# Tuning an antibody Fv against a cotton phosphotransfer protein

The target is a histidine-containing phosphotransfer protein from Gossypium, possibly a single domain of it.

Target sequence: MYFKDSTAFLETIEEAMKTIPIDSIIVDNILHQLKGSSASVGANKVLKEVNKITRQVLGKGNLEGTKASILKLRKEYDSFKAKLEPYFQANSVAQVK

Starting Fv, numbered sequentially along each chain: VH: QVQLVQSGAEVKKPGASVKVSCKASGYTFTDYLMNWVRQAPGQGLEWMGWIDPDDGNTNYAQKVQGRVTMTADTSTSTAYMDLRSLRSDDTAVYYCARENFFDSDYDGPLLAVWGQGTTVTVSS VL: DIVMTQTPLSLSVTPGQPASISCKSSQSLLFTRGKNLLYWYLQKPGQPPQLLIYEASNRLSGVPDRFSGSGSGTDFTLKISRVEAEDVGIYYCMQGLEAPYTFGQGTKVEIK

All structures and binding outcomes here are computational predictions, with no experiments behind them.

## The heavy and light loops around the target's Lys52 and Arg55

The first step pairs heavy p.Asp52Glu with light p.Arg33Thr, and predicted binding is sharply reduced. In the starting design, heavy Asp52 forms salt bridges with the target's Lys48 and Lys52, while light Arg33 engages its Asp28 and His32. The variant cannot be placed reliably, so either the longer acid or the missing arginine could be responsible.

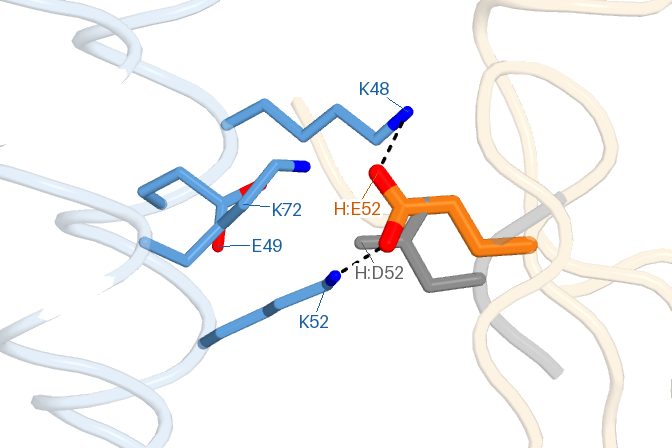
Heavy p.Asp52Glu near Lys48, Glu49, Lys52 and Lys72, with the old side chain in gray, the new one in orange and target residues in blue. Throughout, dashed lines are the polar contacts of just the one model drawn; the text follows the consensus of the predictions, so the two can differ.

Step 2 combines heavy p.Leu33Tyr/p.Phe101Leu/p.Asp103Gly with light p.Tyr101His, and the modelled interface improves. Heavy Phe101 has no lasting contact, whereas Leu101 rests against the target's Lys48 and Lys52, whose long stems offer a nonpolar surface. The backbones of heavy Leu101 and Gly103 hydrogen-bond to the target's Asn51. Heavy Tyr33 keeps leucine's contact with Lys52 but not Lys48, and light His101 hydrogen-bonds to the target's Arg55, which tyrosine only grazes. The credit cannot be divided, and all four mutations enter the parent sequence.

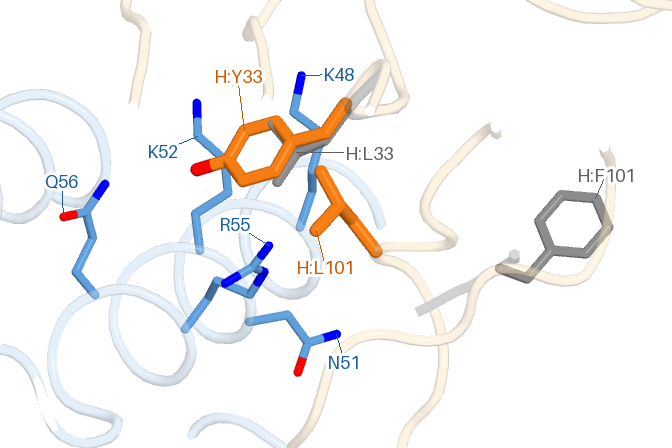
Heavy p.Leu33Tyr/p.Phe101Leu with the target's Lys48, Asn51, Lys52, Arg55 and Gln56, the old binder overlaid on the new pose.

In step 3, heavy p.Trp50Gln is predicted to impair binding. The tryptophan only brushes the target's Arg55, yet with glutamine the pose shifts and heavy Asp31 loses its salt bridge to the target's Lys48. The large ring may help seat the neighboring loops. The parent sequence keeps it.

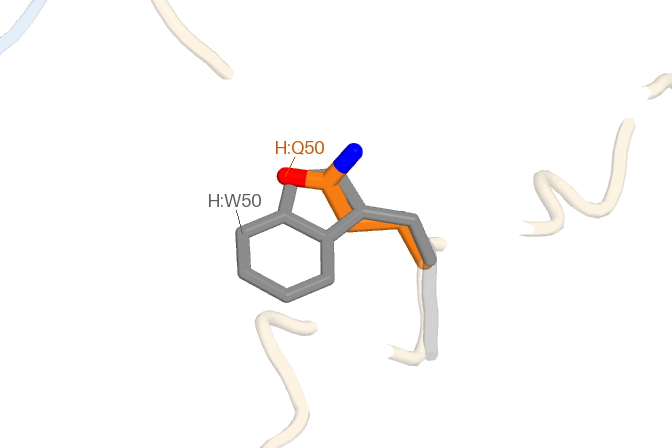
Heavy p.Trp50Gln, with the old binder overlaid on the new pose and no target residue near enough to draw.

Step 4 brings heavy p.Asp55Leu together with light p.Thr32Arg, and the modelled interaction gets stronger. Heavy position 55 trades a salt bridge with the target's Lys72 for contact with its small Ala68 and Ser69. Light Arg32 replaces threonine's hydrogen bond to the target's Asp28 with a salt bridge, a natural match for an acid. Heavy Tyr33 also gains hydrogen bonds to the target's Gln56 and Lys52 backbone, and heavy Asn35 reaches its Arg55. Both mutations are carried forward.

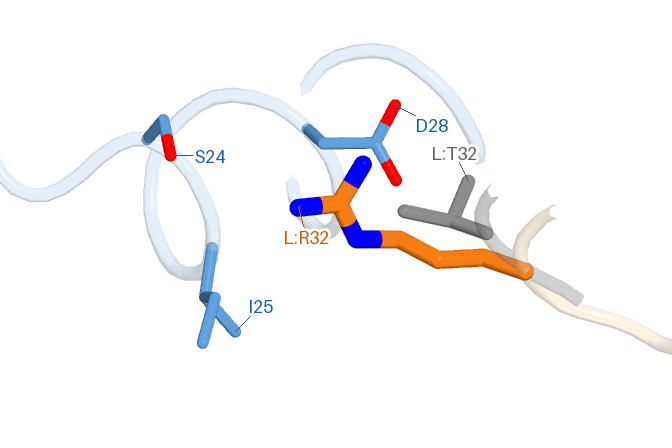
Light p.Thr32Arg beside the target's Ser24, Ile25 and Asp28.

Step 5, heavy p.Thr30Pro/p.Asp54Ile/p.Glu99Lys with light p.His101Tyr, is predicted to be strongly deleterious. No dependable pose emerges. In the parent sequence, heavy Thr30 has no stable contact, heavy Asp54 pairs with the target's Lys52 and Lys72, and heavy Glu99 and light His101 hold its Arg55. Removing both acids and putting a lysine where it could repel Arg55 plausibly spoils the charge match.

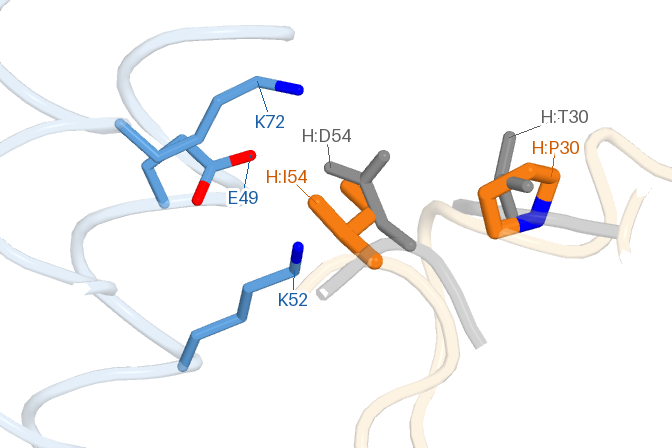
Heavy p.Thr30Pro/p.Asp54Ile, overlaid on the earlier pose, with the target's Glu49, Lys52 and Lys72.

With heavy p.Tyr33Asp/p.Leu55Asp/p.Glu99Asp/p.Leu101Phe in step 6, the modelled interface deteriorates. The new Asp33 pairs with the target's Lys48 and Lys52, Asp55 with Lys72, and Asp99 still with Arg55, while Phe101 keeps leucine's contacts and adds Arg55. However, the tyrosine's hydrogen bonds and the Leu55 packing disappear, and the pose moves. Extra acids apparently do not guarantee a better fit, even against so basic a surface.

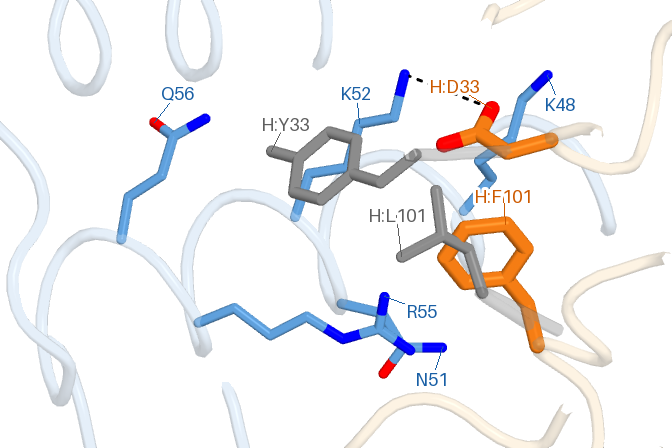
Heavy p.Tyr33Asp/p.Leu101Phe among the target's Lys48, Asn51, Lys52, Arg55 and Gln56.

Step 7 makes the single mutation heavy p.Asn57Glu, and predicted binding is greatly reduced. Asparagine lies against the target's Gly65, whereas glutamate only skims Gln56, and heavy Asn35 loses its hydrogen bond to the target's Arg55. A longer, charged side chain may fit poorly here, though these modest changes hardly explain so large a drop.

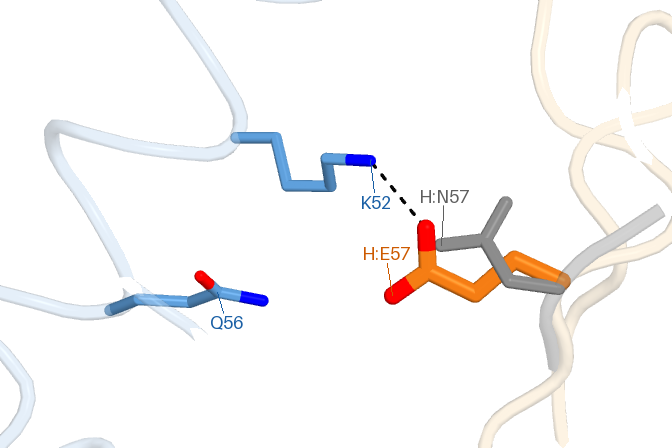
Heavy p.Asn57Glu near the target's Lys52 and Gln56, with the old binder overlaid on the new pose.

## The heavy CDR3 and the surrounding charged contacts

In step 8, heavy p.Ala112Asp is predicted to be beneficial. Neither residue makes lasting contact with the target. Elsewhere, heavy Leu55 eases away from the target's Ala68, and light Arg33 loses a hydrogen bond to its His32. The contacts do not explain the gain, which might reflect loop shape or overall charge. Asp112 joins the parent sequence.

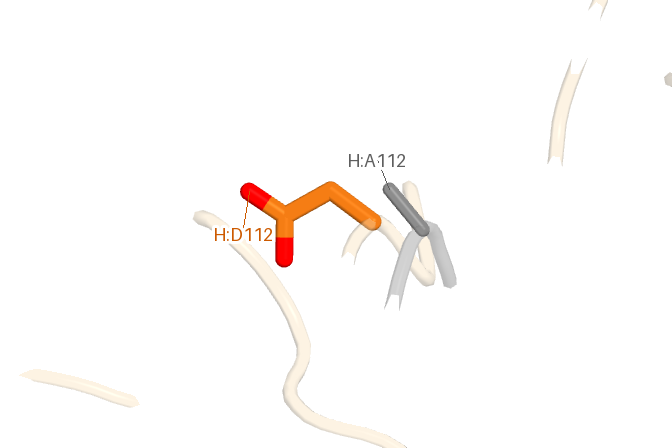
Heavy p.Ala112Asp, with no target residue close enough to show.

Step 9 tests heavy p.Asp54Trp with light p.Arg33Thr, and the modelled interaction gets weaker. Tryptophan leans on the target's Lys72 but cannot reproduce aspartate's salt bridges to Lys52 and Lys72. Light Thr33 still touches the target's His32, without arginine's bonds to Asp28 and Asn29. Those losses seem to outweigh removing an acid from beside the target's Glu49.

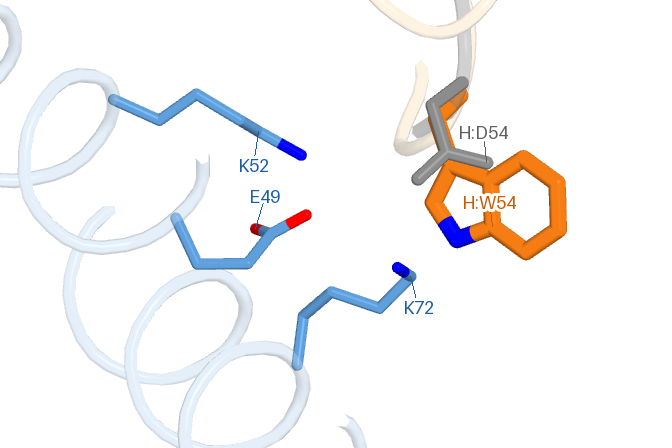
Heavy p.Asp54Trp beside the target's Glu49, Lys52 and Lys72.

Heavy p.Phe102Ile/p.Asp107Val, in step 10, is predicted to impair binding. Phe102 spans the target's Asn44 and Lys48, while the smaller isoleucine keeps only Lys48. Asp107 pairs with the target's Lys35 and lies against Thr54, but valine has no charge and scarcely reaches either. Either loss could account for the result.

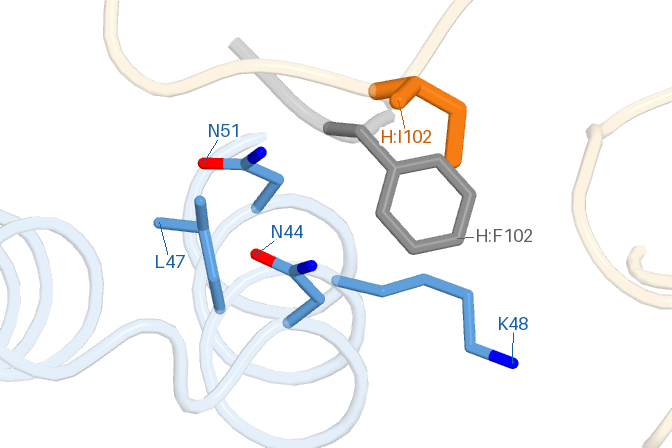
Heavy p.Phe102Ile with the target's Asn44, Leu47, Lys48 and Asn51.

Step 11 introduces heavy p.Asp52Ser alone, and predicted binding is reduced. The salt bridge to the target's Lys52 disappears, and serine makes no lasting contact in its place. Heavy Asp31 also lets go of the target's Lys45. Charge probably matters at position 52, and step 1 leaves open whether a longer acid could serve.

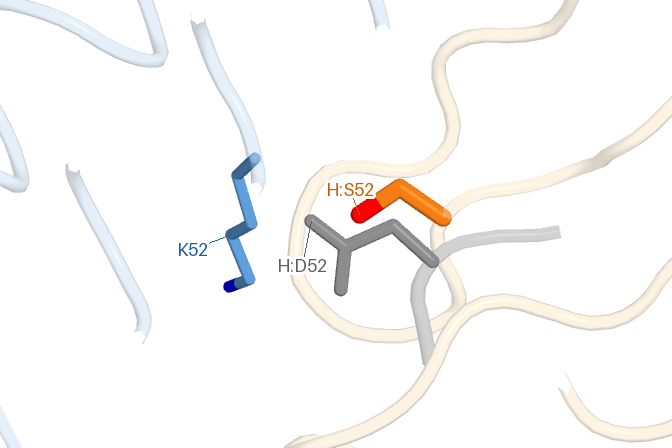
Heavy p.Asp52Ser next to the target's Lys52.

In step 12, heavy p.Asp54Asn/p.Leu101Ile makes the modelled interaction much weaker. Asparagine matches aspartate's size but is neutral, and hardly engages the target's Lys52 and Lys72. Isoleucine keeps the backbone bond to Asn51 and contact with Lys52, but no longer nestles against Lys48 and Asn51, perhaps because it branches closer to the backbone. Even conservative swaps can be costly in combination.

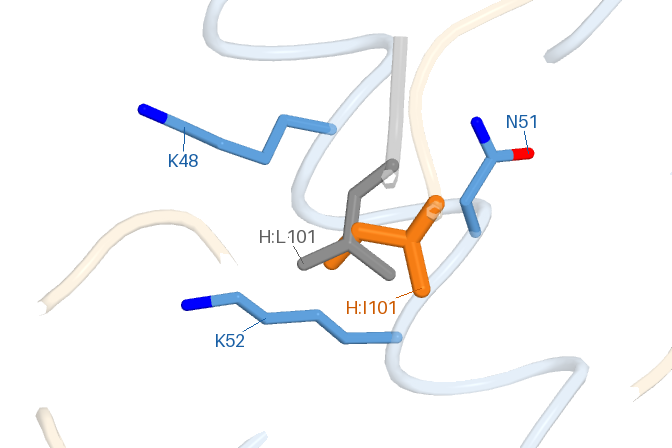
Heavy p.Leu101Ile against the target's Lys48, Asn51 and Lys52.

Step 13 joins heavy p.Leu101Ser/p.Asp107Ser to light p.Gly96Ile/p.Leu97Val, and the modelled interface deteriorates markedly. The serines give up Leu101's packing and Asp107's salt bridge to the target's Lys35, and heavy Gly103 loses its bond to the target's Asn51. Both light positions remain on the fringe of the target's Leu58, so the heavy mutations are the likelier cause.

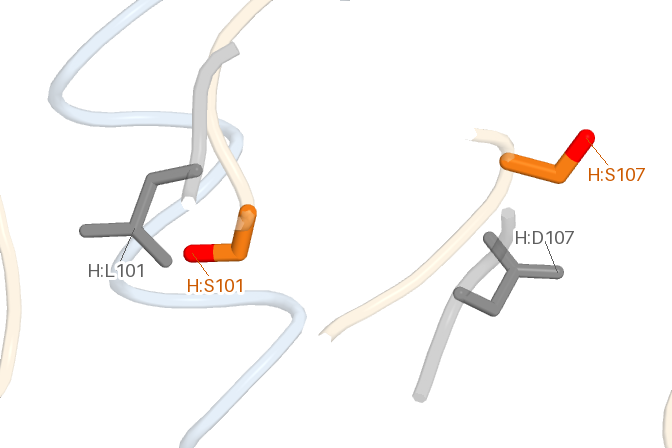
Heavy p.Leu101Ser/p.Asp107Ser, with the old binder overlaid on the new pose and no target residue within drawing range.

Heavy p.Leu101Gly, alone in step 14, is predicted to be highly deleterious. Glycine loses both the packing against the target's Lys48, Asn51 and Lys52 and the backbone bond to Asn51. Neighboring heavy Phe102 trades the target's Asn44 and Lys48 for Asn51. This isolates the leucine's importance and suggests that it both fills space and steadies the loop.

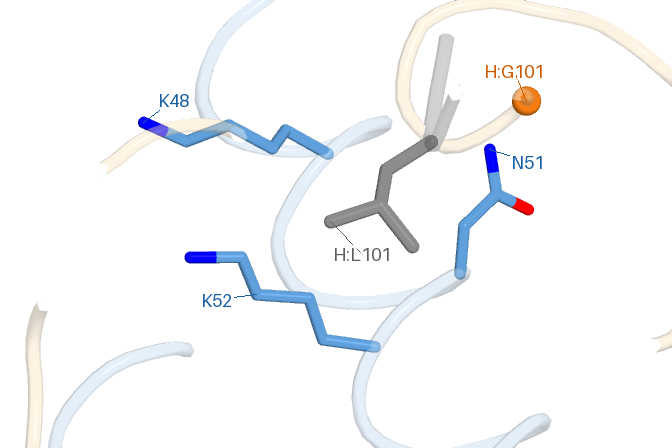
Heavy p.Leu101Gly facing the target's Lys48, Asn51 and Lys52.

Step 15, heavy p.Leu55Arg/p.Gly103Phe, is predicted to impair binding severely. Leu55 now only brushes the target's Ala68 and Ser69. Arginine reaches further, bonding to Glu49 and Ser69, but brings positive charge close to the target's Lys52. Phe103 keeps glycine's backbone bond to Asn51, while heavy Tyr33 loses its hydrogen bonds. Repulsion or added bulk may be disturbing the fit.

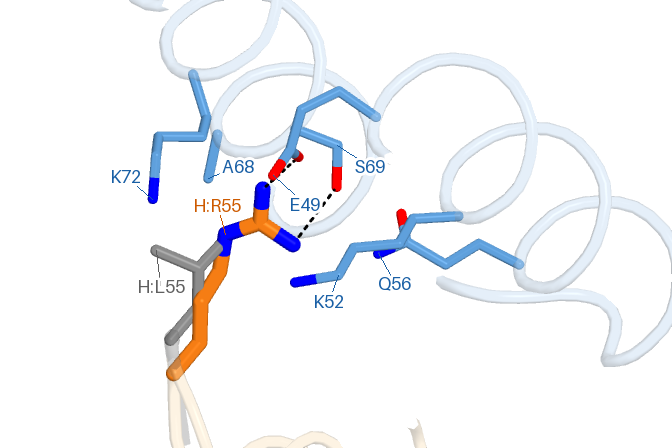
Heavy p.Leu55Arg among the target's Glu49, Lys52, Gln56, Ala68, Ser69 and Lys72.

With heavy p.Pro109Ala in step 16, predicted binding is strongly reduced. Proline sits against the target's Arg55, which alanine scarcely reaches, and light Arg33 loses its bonds to the target's Asp28 and Asn29. The ring probably supplies both a contact surface and a rigid turn.

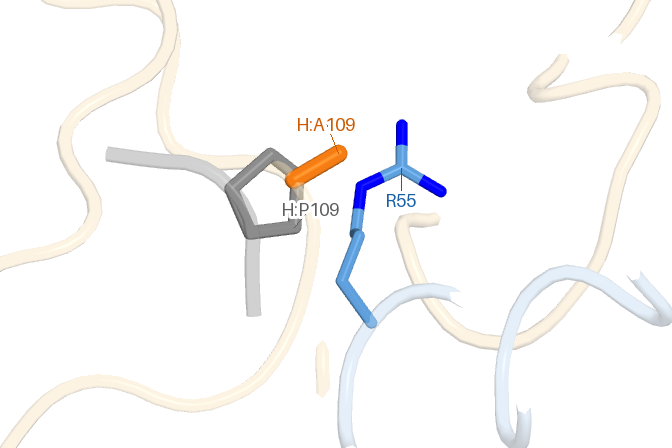
Heavy p.Pro109Ala beside the target's Arg55.

## The interface as a whole

The best design comes from step 8, with a confidently modelled interface and predicted binding far better than at the start. It carries heavy p.Leu33Tyr/p.Asp55Leu/p.Phe101Leu/p.Asp103Gly/p.Ala112Asp and light p.Thr32Arg/p.Tyr101His.

Final Fv: VH: QVQLVQSGAEVKKPGASVKVSCKASGYTFTDYYMNWVRQAPGQGLEWMGWIDPDLGNTNYAQKVQGRVTMTADTSTSTAYMDLRSLRSDDTAVYYCARENLFGSDYDGPLLDVWGQGTTVTVSS VL: DIVMTQTPLSLSVTPGQPASISCKSSQSLLFRRGKNLLYWYLQKPGQPPQLLIYEASNRLSGVPDRFSGSGSGTDFTLKISRVEAEDVGIYYCMQGLEAPHTFGQGTKVEIK

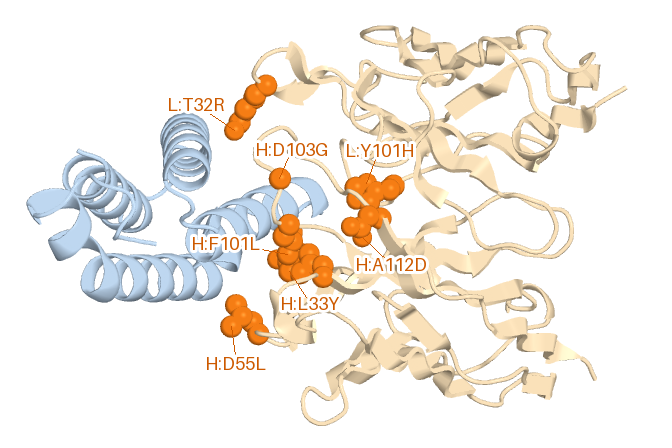
The final complex, with the target in pale blue, the binder in pale orange and side chains that differ from the start as orange spheres.

The predictions favor acids facing the target's basic residues: heavy Asp31 at Lys45 and Lys48, Asp52 and Asp54 at Lys52, with Asp54 also at Lys72, Glu99 at Arg55 and Asp107 at Lys35. The target's Asp28 instead suits the positive light Arg32 and Arg33.

They also favor close packing, with heavy Leu101 and Phe102 along the target's Lys48 and heavy Pro109 against its Arg55. Heavy Tyr33 and light His101 add hydrogen bonds, heavy Gly103 offers its backbone to the target's Asn51, and heavy Trp50, Asn57 and Asp112 are preferred for less obvious reasons.

Among single mutations, the models argue against stripping heavy Leu101 or Pro109 of their bulk, neutralizing heavy Asp52, and replacing heavy Trp50 with glutamine or heavy Asn57 with glutamate. More tentatively, they discourage positive charge near the target's Lys52 and Arg55, and extra salt bridges bought at the expense of existing packing and hydrogen bonds.